Scientist: The target is an amino acid ABC transporter substrate-binding protein of the PAAT family, from Acetobacteraceae.

Target sequence: MRCNLAGWTRLFTPMALLLGVAGAAQAGPTLDAVRRNGEVRCAVSTGLAGMSQPDANGVWQGFDADICRAVATAVFGDAGRARFVPTTTATRFTALQSGEVDLLSRTTALTLARDSQLGLTISVAHFFTGQGILVHKRLNITRAEQLDGATFCATLASEIERNLADWARQKNIRITTIPFDTPPTILAAFQAGRCDAISNDMINLSGNRTASPNPADLVLLPELVFKEPHGVLVRNGDPEWAALTRWAVFALIQAEEMGLTRANVAQVRETTQDPKIRRFLGLTENVGTGWGLPAGWAFEVVRQVGNYGEVFERGPGRVLGMERGLNRPWTEGGMLMSWLWQ

Starting minibinder: KKTKRERREERVLKFAKGQLELQKEAIELYKELAEKARKKKNDDDDDGDGDDLSEEEWREIDRVVTKSYNKNFKKLEKQYNEEEEEEEEEEEE

The two are predicted to dock like this:
């Protein structure tokens, strides 16, 4: 019998190892590119106070900017690796589709059409807002039913106008809607007494109230005319990147639920005996090893960016005077619920 | 010397500040026109009760303020676009 068969098995072993390794090692194309580039590129607004706007020193501030920082911190351990690319309402999707940016974090309403028709994927819903009502305080309105017979200012031929009409019908009240071609002039008309109320998205109304000479004279009603969930979008075909961006947002939400803050998280990391907190902070198990993230990535997100409540209060809370509303932990009756850190 | 990113961020901030100023100007113009129209209506009309402006009077004010805002916004947008083009030309040189 010839011993030549033993020499042949040595020749095939290296090829089998090379084939096996190639299949196991790859992250998705976006995560690979982000790591290669050393930054996370985010489509943000051209300037929306409280959400995304550069300050006097050129540092981007606001809720949407901090979402980007959370993702950059998850990937690099460094919030400074977030890069902000200003986009308009019209250009934001193209910037993501073309590969100019790695995620869209820009007050973007989440719809079936946007999830199914643009070649984009909704990664996560993280800001639960809607169409609201701003009224003069002097009208003493606290409940939506008191708006029977009221005159509203709203954008012509818009979802705002249609939703308002549907809402009035549902409430069994009569309203008159004054349509405007140029939405930025609505606040001026309202303040001059043309309308009893404005209806628009709550972020815009909060900005209108803050920009008014006497913000305390204007009341945002707590009832929403219609829902408008916002979230993060990424390109299709990249489920690892979609999941990573989702869990960076969940790190913010879970941290608030656990009582972890920017100020306390270093001390809690050193002293905590809570097994759930230890796991979240990377002290017992590396939650993220499937994406090659370091064990302490969620700790760094909280340490550098904070929790969801802190992100909200730094941006829309402080800058726009917005209440938390639905943007509270589920344990407090809100809609914020992280999935399980197991 | 400022980077391309820093110059873009300065343009964005300048544009945002300009938009805020235009909104403030529209508020003041609308208030002035409404006050003037109310004063004229009361001076010319003996019916003082329920004498706020008619829909036609309101639409005229809307038209004037909207035209003024659109004109000024077009100027602001043109300035923004020209600064972007100048920066691109400087970077290419």
């Amino acid at each position: 019998m010839r011993c030549n068969l033993a020499g042949w098995t040595r020749l095939f072993t290296p090829m089998a190892l090379l084939l096996g390794v190639a299949g196991a090692a790859q992250a998705g194309p976006t995560l690979d590119a982000v790591r290669r580039n050393g930054e996370v590129r985010c489509a943000v607004s051209t300037g929306l106070a409280g959400m995304s706007q550069p300050d006097a020193n050129g540092v981007w501030q606001g809720f949407d900017a901090d979402i980007c920082r959370a993702v950059a911190t998850a990937v690099f351990g460094d919030a400074g690796r977030a890069r902000f690319v200003p986009t308009t309402t019209a250009t934001r999707f193209t910037a993501l589709q073309s590969g100019e940016v790695d995620l869209l974090s820009r007050t973007t309403a989440l719809t079936l059409a946007r999830d199914s028709q643009l070649g984009l994927t909704i990664s996560v819903a993280h800001f639960f807002t809607g169409q609201g009502i701003l009224v003069h305080k002097r009208l003493n309105i606290t409940r939506a039913e008191q708006l029977d017979g009221a005159t509203f200012c709203a954008t012509l031929a818009s979802e705002i106008e249609r939703n308002l009409a549907d809402w009035a019908r549902q409430k069994n009240i009569r309203i008159t809607t004054i349509p405007f071609d140029t939405p930025p002039t609505i606040l001026a008309a309202f303040q001059a007494g043309r309308c009893d109320a404005i209806s628009n998205d709550m972020i815009n109304l909060s900005g209108n109230r803050t920009a008014s000479p006497n913000p305390a004279d204007l009341v945002l009603l707590p009832e929403l005319v219609f829902k408008e969930p916002h979230g993060v979008l990424v390109r299709n075909g990249d489920p690892e990147w979609a999941a990573l961006t989702r869990w960076a947002v969940f790190a913010l939400i879970q941290a608030e639920e656990m009582g972890l803050t920017r100020a306390n998280v270093a001390q809690v990391r050193e002293t905590t005996q809570d097994p759930k907190i230890r796991r979240f902070l990377g002290l017992t198990e590396n939650v993220g090893t499937g994406w090659g993230l370091p064990a302490g990535w969620a700790f760094e997100v909280v340490r550098q960016v904070g929790n969801y409540g802190e992100v909200f209060e730094r941006g829309p809370g402080r800058v726009l005077g917005m209440e938390r509303g639905l943007n509270r932990p589920w344990t407090e009756g809100g809609m914020l619920m992280s999935w399980l850190w197991q | 010397k400022k980077t391309k990113r820093e110059r873009r961020e300065e343009r964005v901030l300048k544009f945002a500040k300009g938009q805020l100023e235009l909104q403030k100007e529209a508020i003041e113009l609308y208030k002035e026109l409404a006050e003037k129209a109310r004063k004229k209506k009361n001076d010319d009309d003996d019916d003082g009760d329920g004498d706020d402006l008619s829909e036609e009077e309101w639409r005229e004010i809307d038209r004037v303020v909207t035209k003024s805002y659109n004109k000024n916004f077009k100027k602001l947008e043109k300035q923004y676009n020209e600064e972007e083009e100048e920066e691109e030309e400087e970077e290419e040189e």

How does the starting design sit?

Colleague: Nothing here is measured; all structures and effects on binding are predictions. The binder's first helix runs from target strands bearing Pro54, Trp60 and Arg83 to a target helix bearing Pro184 and Ala188. Its second helix lies against target Phe180, Thr182 and Arg194.

Scientist: Binder Arg5, in the first helix, forms a salt bridge with target Glu39 and rests against target Arg83. How does Arg5 to Asp affect predicted recognition?

Colleague: Recognition improves. Asp5 gives up Glu39 and pairs with Arg83, while binder Leu13 gains contact with target Gln53. Removing a positive charge from beside Arg83 probably helps. This becomes the best design so far.

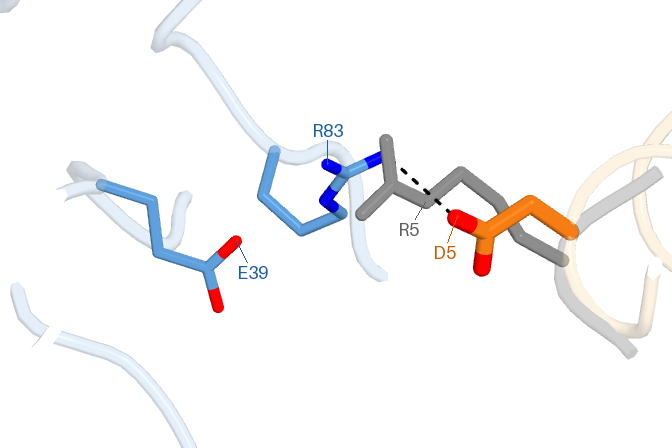
Arg5 to Asp beside target Glu39 and Arg83, with the old side chain gray, the new one orange and target residues blue. Here and below, any dashes link polar atoms that lie close in one sampled model; the discussion ignores those that don't recur across predictions.

Scientist: Binder Tyr69, in the second helix, lies against target Thr182, Pro184 and Thr185. Is predicted binding lower or higher after Tyr69 to Asn?

Colleague: Lower. Asn69 reaches only Thr185, and the binder shifts, breaking the pairing of its Asp5 with target Arg83. A small amide probably cannot cover the surface the ring does. Tyr69 stays.

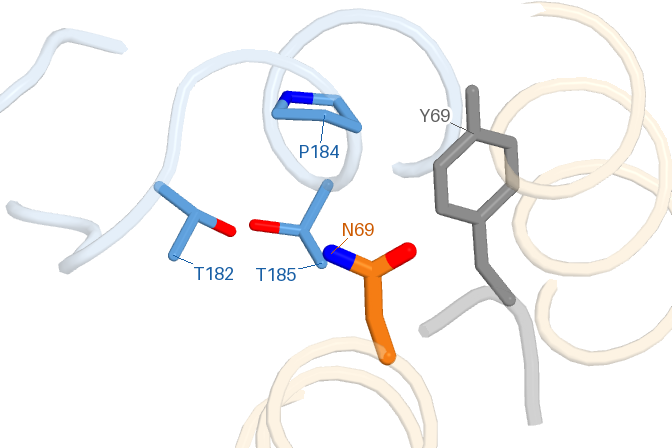
Tyr69 to Asn, with target Thr182, Pro184 and Thr185.

Scientist: Binder Glu9 touches target Pro54 and Gly58 and hydrogen-bonds to Trp60. True or false: Glu9 to Asn weakens predicted binding.

Colleague: False, it strengthens it. Asn9 keeps the Pro54 contact and Trp60 bond, and adds a hydrogen bond to the Gly58 backbone. That may explain the gain, since an amide can donate hydrogen bonds as well as accept them. Asn9 is carried forward.

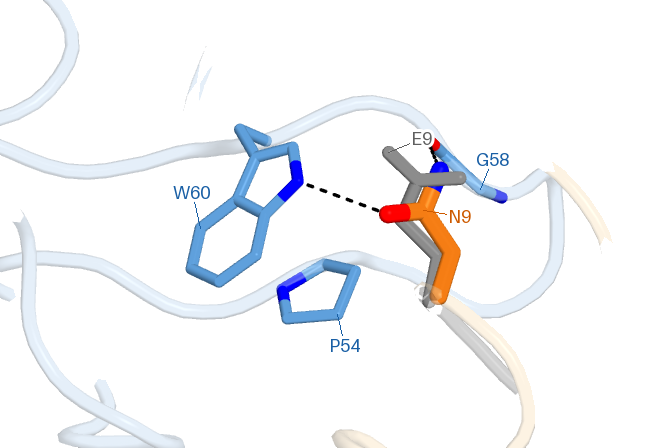
Glu9 to Asn, with target Pro54, Gly58 and Trp60.

Scientist: In the binder's first helix, Glu10 and Lys31 have no stable target contacts, and Leu13 grazes target Pro54, Asp55 and Ala56. What do Glu10 to Ile, Leu13 to His and Lys31 to Gly together do to modelled recognition?

Colleague: It improves. Ile10 meets target Asn57, His13 settles against Pro54, Asp55 and Ala56 and hydrogen-bonds to the Pro54 backbone, and Gly31 just brushes target Ala192. Closer coverage of the strand and loop may help, but no substitution can be credited alone. All three enter the best design so far.

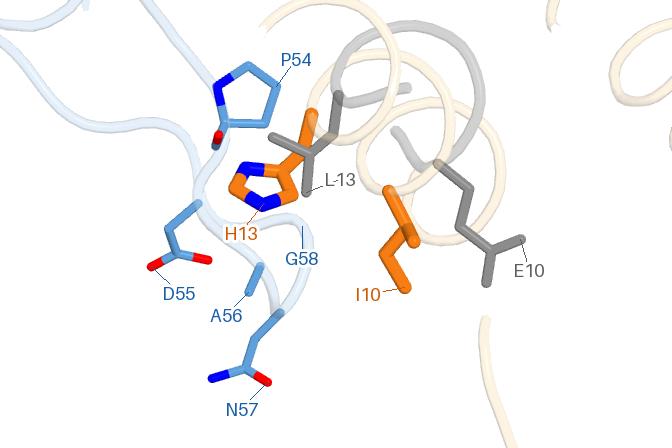
Leu13 to His and Glu10 to Ile, with target Pro54 through Gly58.

Scientist: In the second helix, binder Glu60 has no lasting target contact, while Asp62 touches target Phe180 and forms a salt bridge with Arg194. Is computed binding lower or higher after Glu60 to Lys with Asp62 to Glu?

Colleague: Neither; essentially the same. Lys60 also lacks a partner. Glu62 keeps Phe180 and the salt bridge and hydrogen-bonds to target Thr185, but no longer packs against Arg194, perhaps an even trade. Neither is kept.

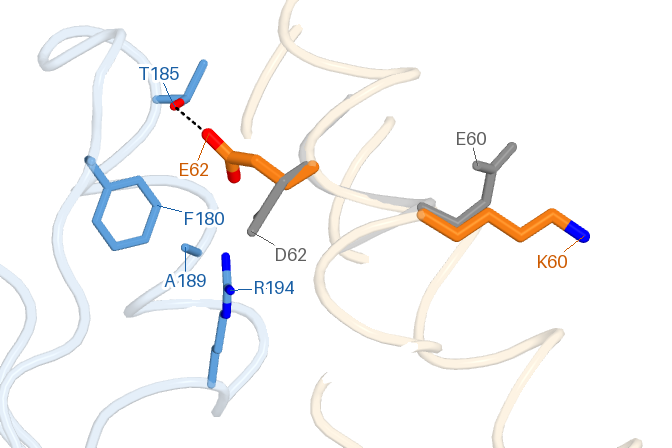
Asp62 to Glu and Glu60 to Lys, with target Phe180, Thr185 and Arg194.

Scientist: Binder Lys24 and Ala26 lightly touch target Ala211 and Ala188, respectively. True or false: Lys24 to Gln and Ala26 to Ser, with Asp62 to Glu again, weaken predicted binding.

Colleague: False; it barely shifts. Gln24 and Ser26 remain marginal, and Glu62 behaves as before. Binder Asn9 loses its contacts with target Pro54 and Trp60 without an evident net cost. The best design so far stands.

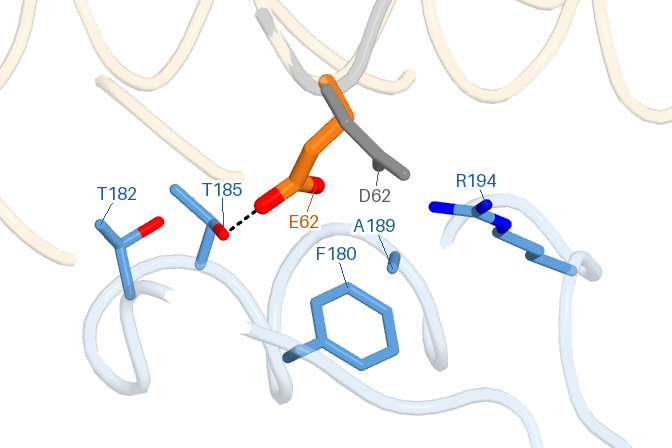
Asp62 to Glu, with target Phe180, Thr185 and Arg194.

Scientist: Binder Trp58, in the second helix, lies across target Ala192, Gly193 and Arg194. Can you help me understand the effect of Trp58 to Glu on predicted recognition?

Colleague: Recognition suffers greatly. Glu58 forms a salt bridge with Arg194 but leaves Ala192 and Gly193. Binder Arg38 also loses its hydrogen bond to the Ala192 backbone, and binder Glu55 its salt bridge with Arg194. The broad ring probably seats this whole region in a way a charge pair cannot. Trp58 stays.

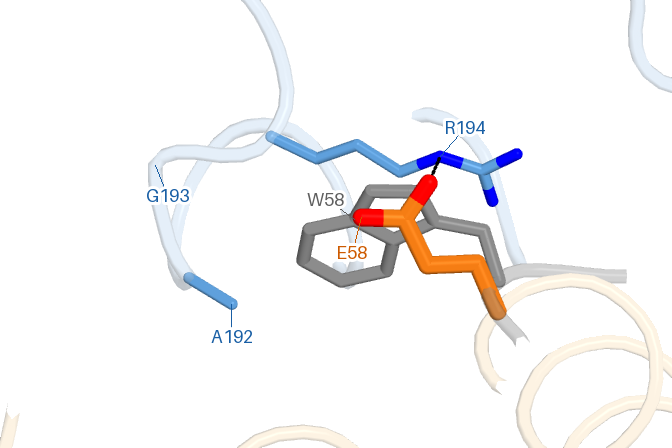
Trp58 to Glu, with target Ala192, Gly193 and Arg194.

Scientist: Binder Asn70 only skims target Thr182. Is modelled binding lower or higher after Asn70 to Asp?

Colleague: Essentially unchanged. Asp70 has no persistent contact, suggesting that this edge position contributes little. Asn70 remains.

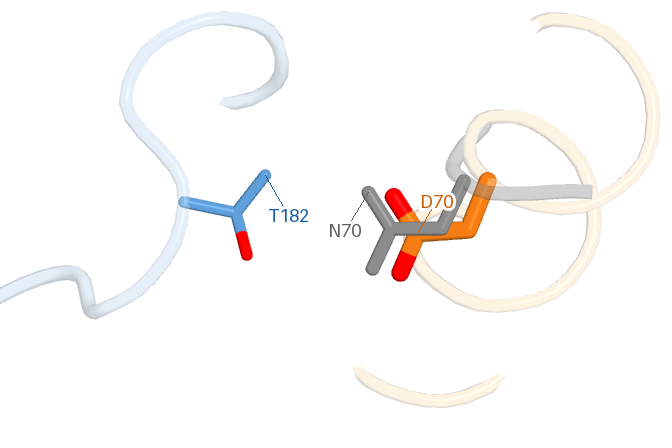
Asn70 to Asp, with target Thr182.

Scientist: Binder Ala16 sits against target Gln53. True or false: Ala16 to Asn is predicted to weaken binding.

Colleague: False; it hardly moves. Asn16 exchanges Gln53 for a hydrogen bond to the target's Thr46 backbone, while binder Asn9 loses its bond to target Trp60. The gain and losses may cancel. Ala16 stays.

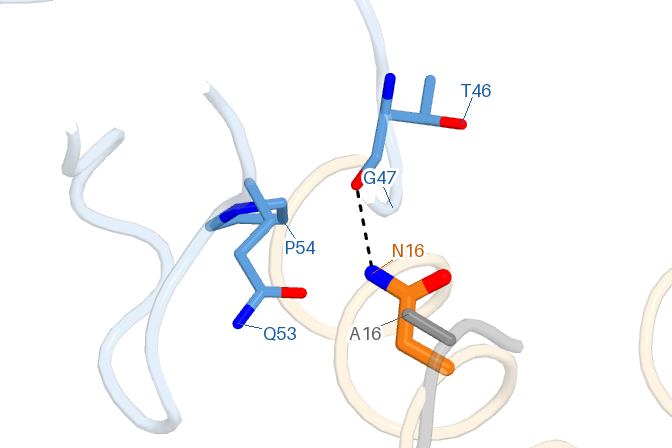
Ala16 to Asn, with target Thr46, Gln53 and Pro54.

Scientist: Binder Val12 nestles against target Thr46 and Pro54. How does Val12 to Ile affect computed recognition?

Colleague: It looks essentially the same. Ile12 keeps Pro54 and reaches target Trp60 and Pro86, but leaves Thr46, and binder Ala16 loses target Gln53. Either branched hydrophobic side chain seems to fit. Val12 is retained.

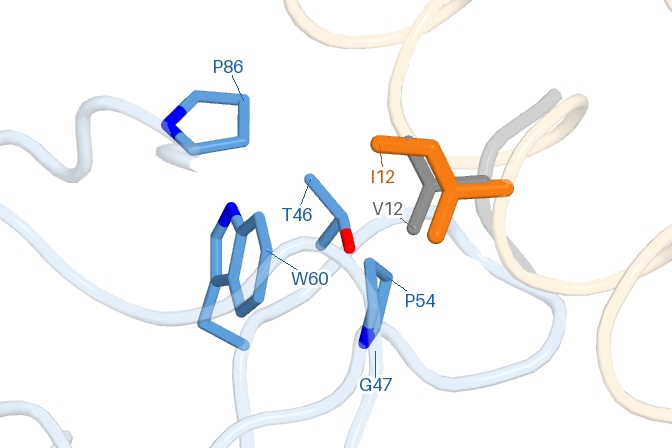
Val12 to Ile, with target Thr46, Pro54, Trp60 and Pro86.

Scientist: Binder Glu85 and Glu89, far along the second helix, make no regular target contact. Is predicted binding lower or higher after Glu85 to Ala with Glu89 to Lys?

Colleague: Neither. The replacements also stay clear of the target, presumably too distant for their charge to matter. They are not adopted.

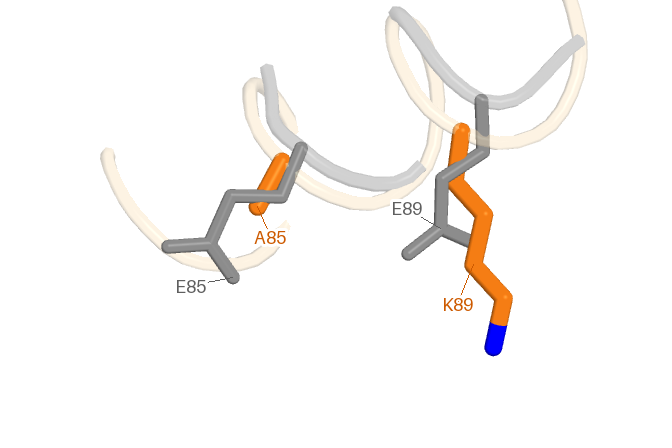
Glu85 to Ala and Glu89 to Lys, with no target residue close enough to draw.

Scientist: Binder Ile10 leans on Asn57 in a target loop. True or false: Ile10 to Lys weakens modelled binding.

Colleague: False; there is little change. Lys10 also leans on Asn57, perhaps through its hydrocarbon stem, so isoleucine itself seems unnecessary. Still, Ile10 remains.

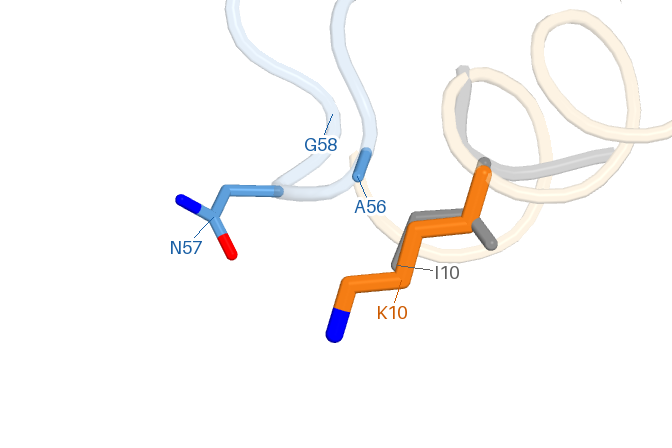
Ile10 to Lys, with target Ala56, Asn57 and Gly58.

Scientist: Binder Asp5 has its salt bridge with target Arg83. What does Asp5 to His do to predicted recognition?

Colleague: It stays about level. His5 hydrogen-bonds to Arg83 instead. This suggests that the earlier gain comes from replacing a repelling arginine with a compatible polar partner, which need not be negative. Asp5 stays.

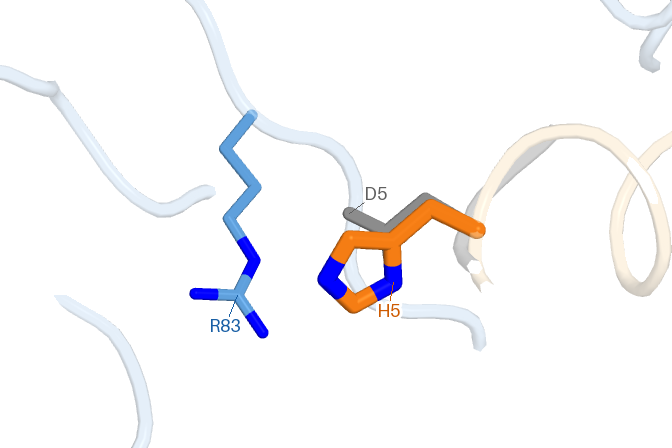
Asp5 to His, with target Arg83.

Scientist: Binder Ala26, in the first helix, grazes target Ala188, and Thr66, in the second, touches target Thr182. Is computed binding lower or higher after Ala26 to Leu with Thr66 to Ala?

Colleague: Higher. Leu26 packs against target Thr185, as does binder Val65, while Ala66 keeps the Thr182 contact. Nonpolar packing around Thr185 may be responsible, though the two substitutions cannot be separated. Both join the best design so far.

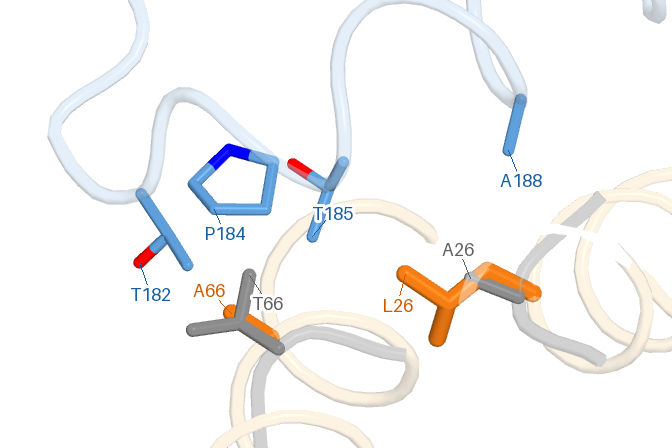
Thr66 to Ala and Ala26 to Leu, with target Thr182, Thr185 and Ala188.

Scientist: Binder Glu55 forms a salt bridge with target Arg194. True or false: Glu55 to Ser weakens predicted binding.

Colleague: False; it barely shifts, although Ser55 has no stable target contact. The bridge seems dispensable, perhaps because binder Asp62 also pairs with Arg194. Glu55 remains.

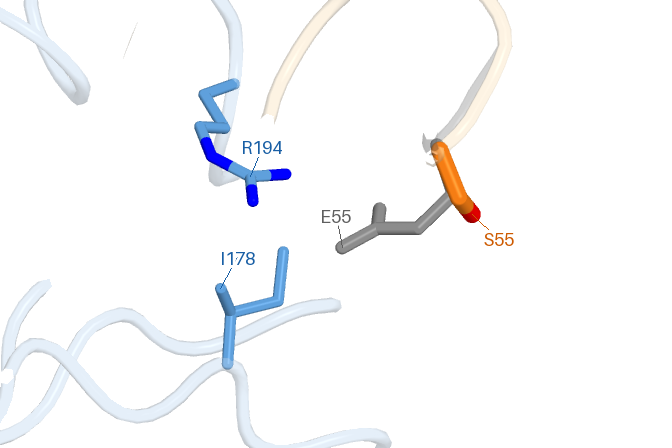
Glu55 to Ser, with target Ile178 and Arg194.

Scientist: Binder Ala16 still touches target Gln53, and Asp62 target Phe180 and Arg194. How does combining Ala16 to Asn with Asp62 to Glu affect modelled recognition?

Colleague: It looks essentially the same. Asn16 bonds to the target's Thr46 backbone, and Glu62 keeps Phe180 and bonds to Thr185 but loses Arg194. Binder Asn9 loses its Trp60 bond and binder Val65 its Thr185 contact, so the new bonds may merely offset losses. Neither substitution is kept.

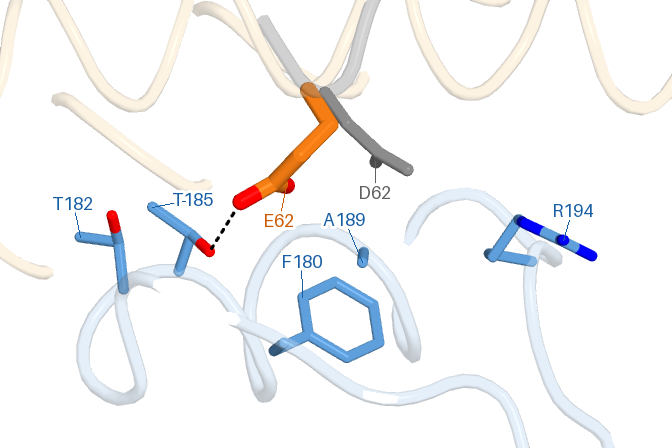
Asp62 to Glu, with target Phe180, Thr185 and Arg194.

Scientist: Which design is best overall?

Colleague: The one carrying Asp5, Asn9, Ile10, His13, Leu26, Gly31 and Ala66. It is predicted to bind far better than the start, with a confidently modelled interface.

Final sequence: KKTKDERRNIRVHKFAKGQLELQKELIELYGELAEKARKKKNDDDDDGDGDDLSEEEWREIDRVVAKSYNKNFKKLEKQYNEEEEEEEEEEEE

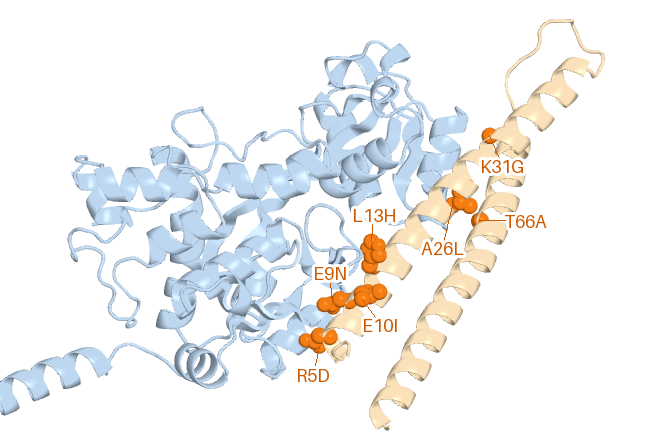
The final complex, with the target pale blue, the binder pale orange and side chains that differ from the start as orange spheres.

Scientist: What does this target want from a binder?

Colleague: The predictions favor broad aromatic side chains on the binder's second helix: Trp58 over target Gly193 and Arg194, and Tyr69 over target Thr182 and Pro184. On the first helix, they favor Asp or His at position 5 facing target Arg83, Asn at 9 bonding to target Gly58 and Trp60, and Val or Ile at 12 against target Pro54.

Binder His13 against target Pro54, and Leu26 with Ala66 near target Thr185 and Thr182, are favored only as parts of combined substitutions. Binder Ile27 and Tyr30 cover the target helix around Ala188, though neither is varied.

The predictions argue against placing arginine beside target Arg83, or trading binder Trp58 or Tyr69 for a smaller polar residue, even one that makes a salt bridge.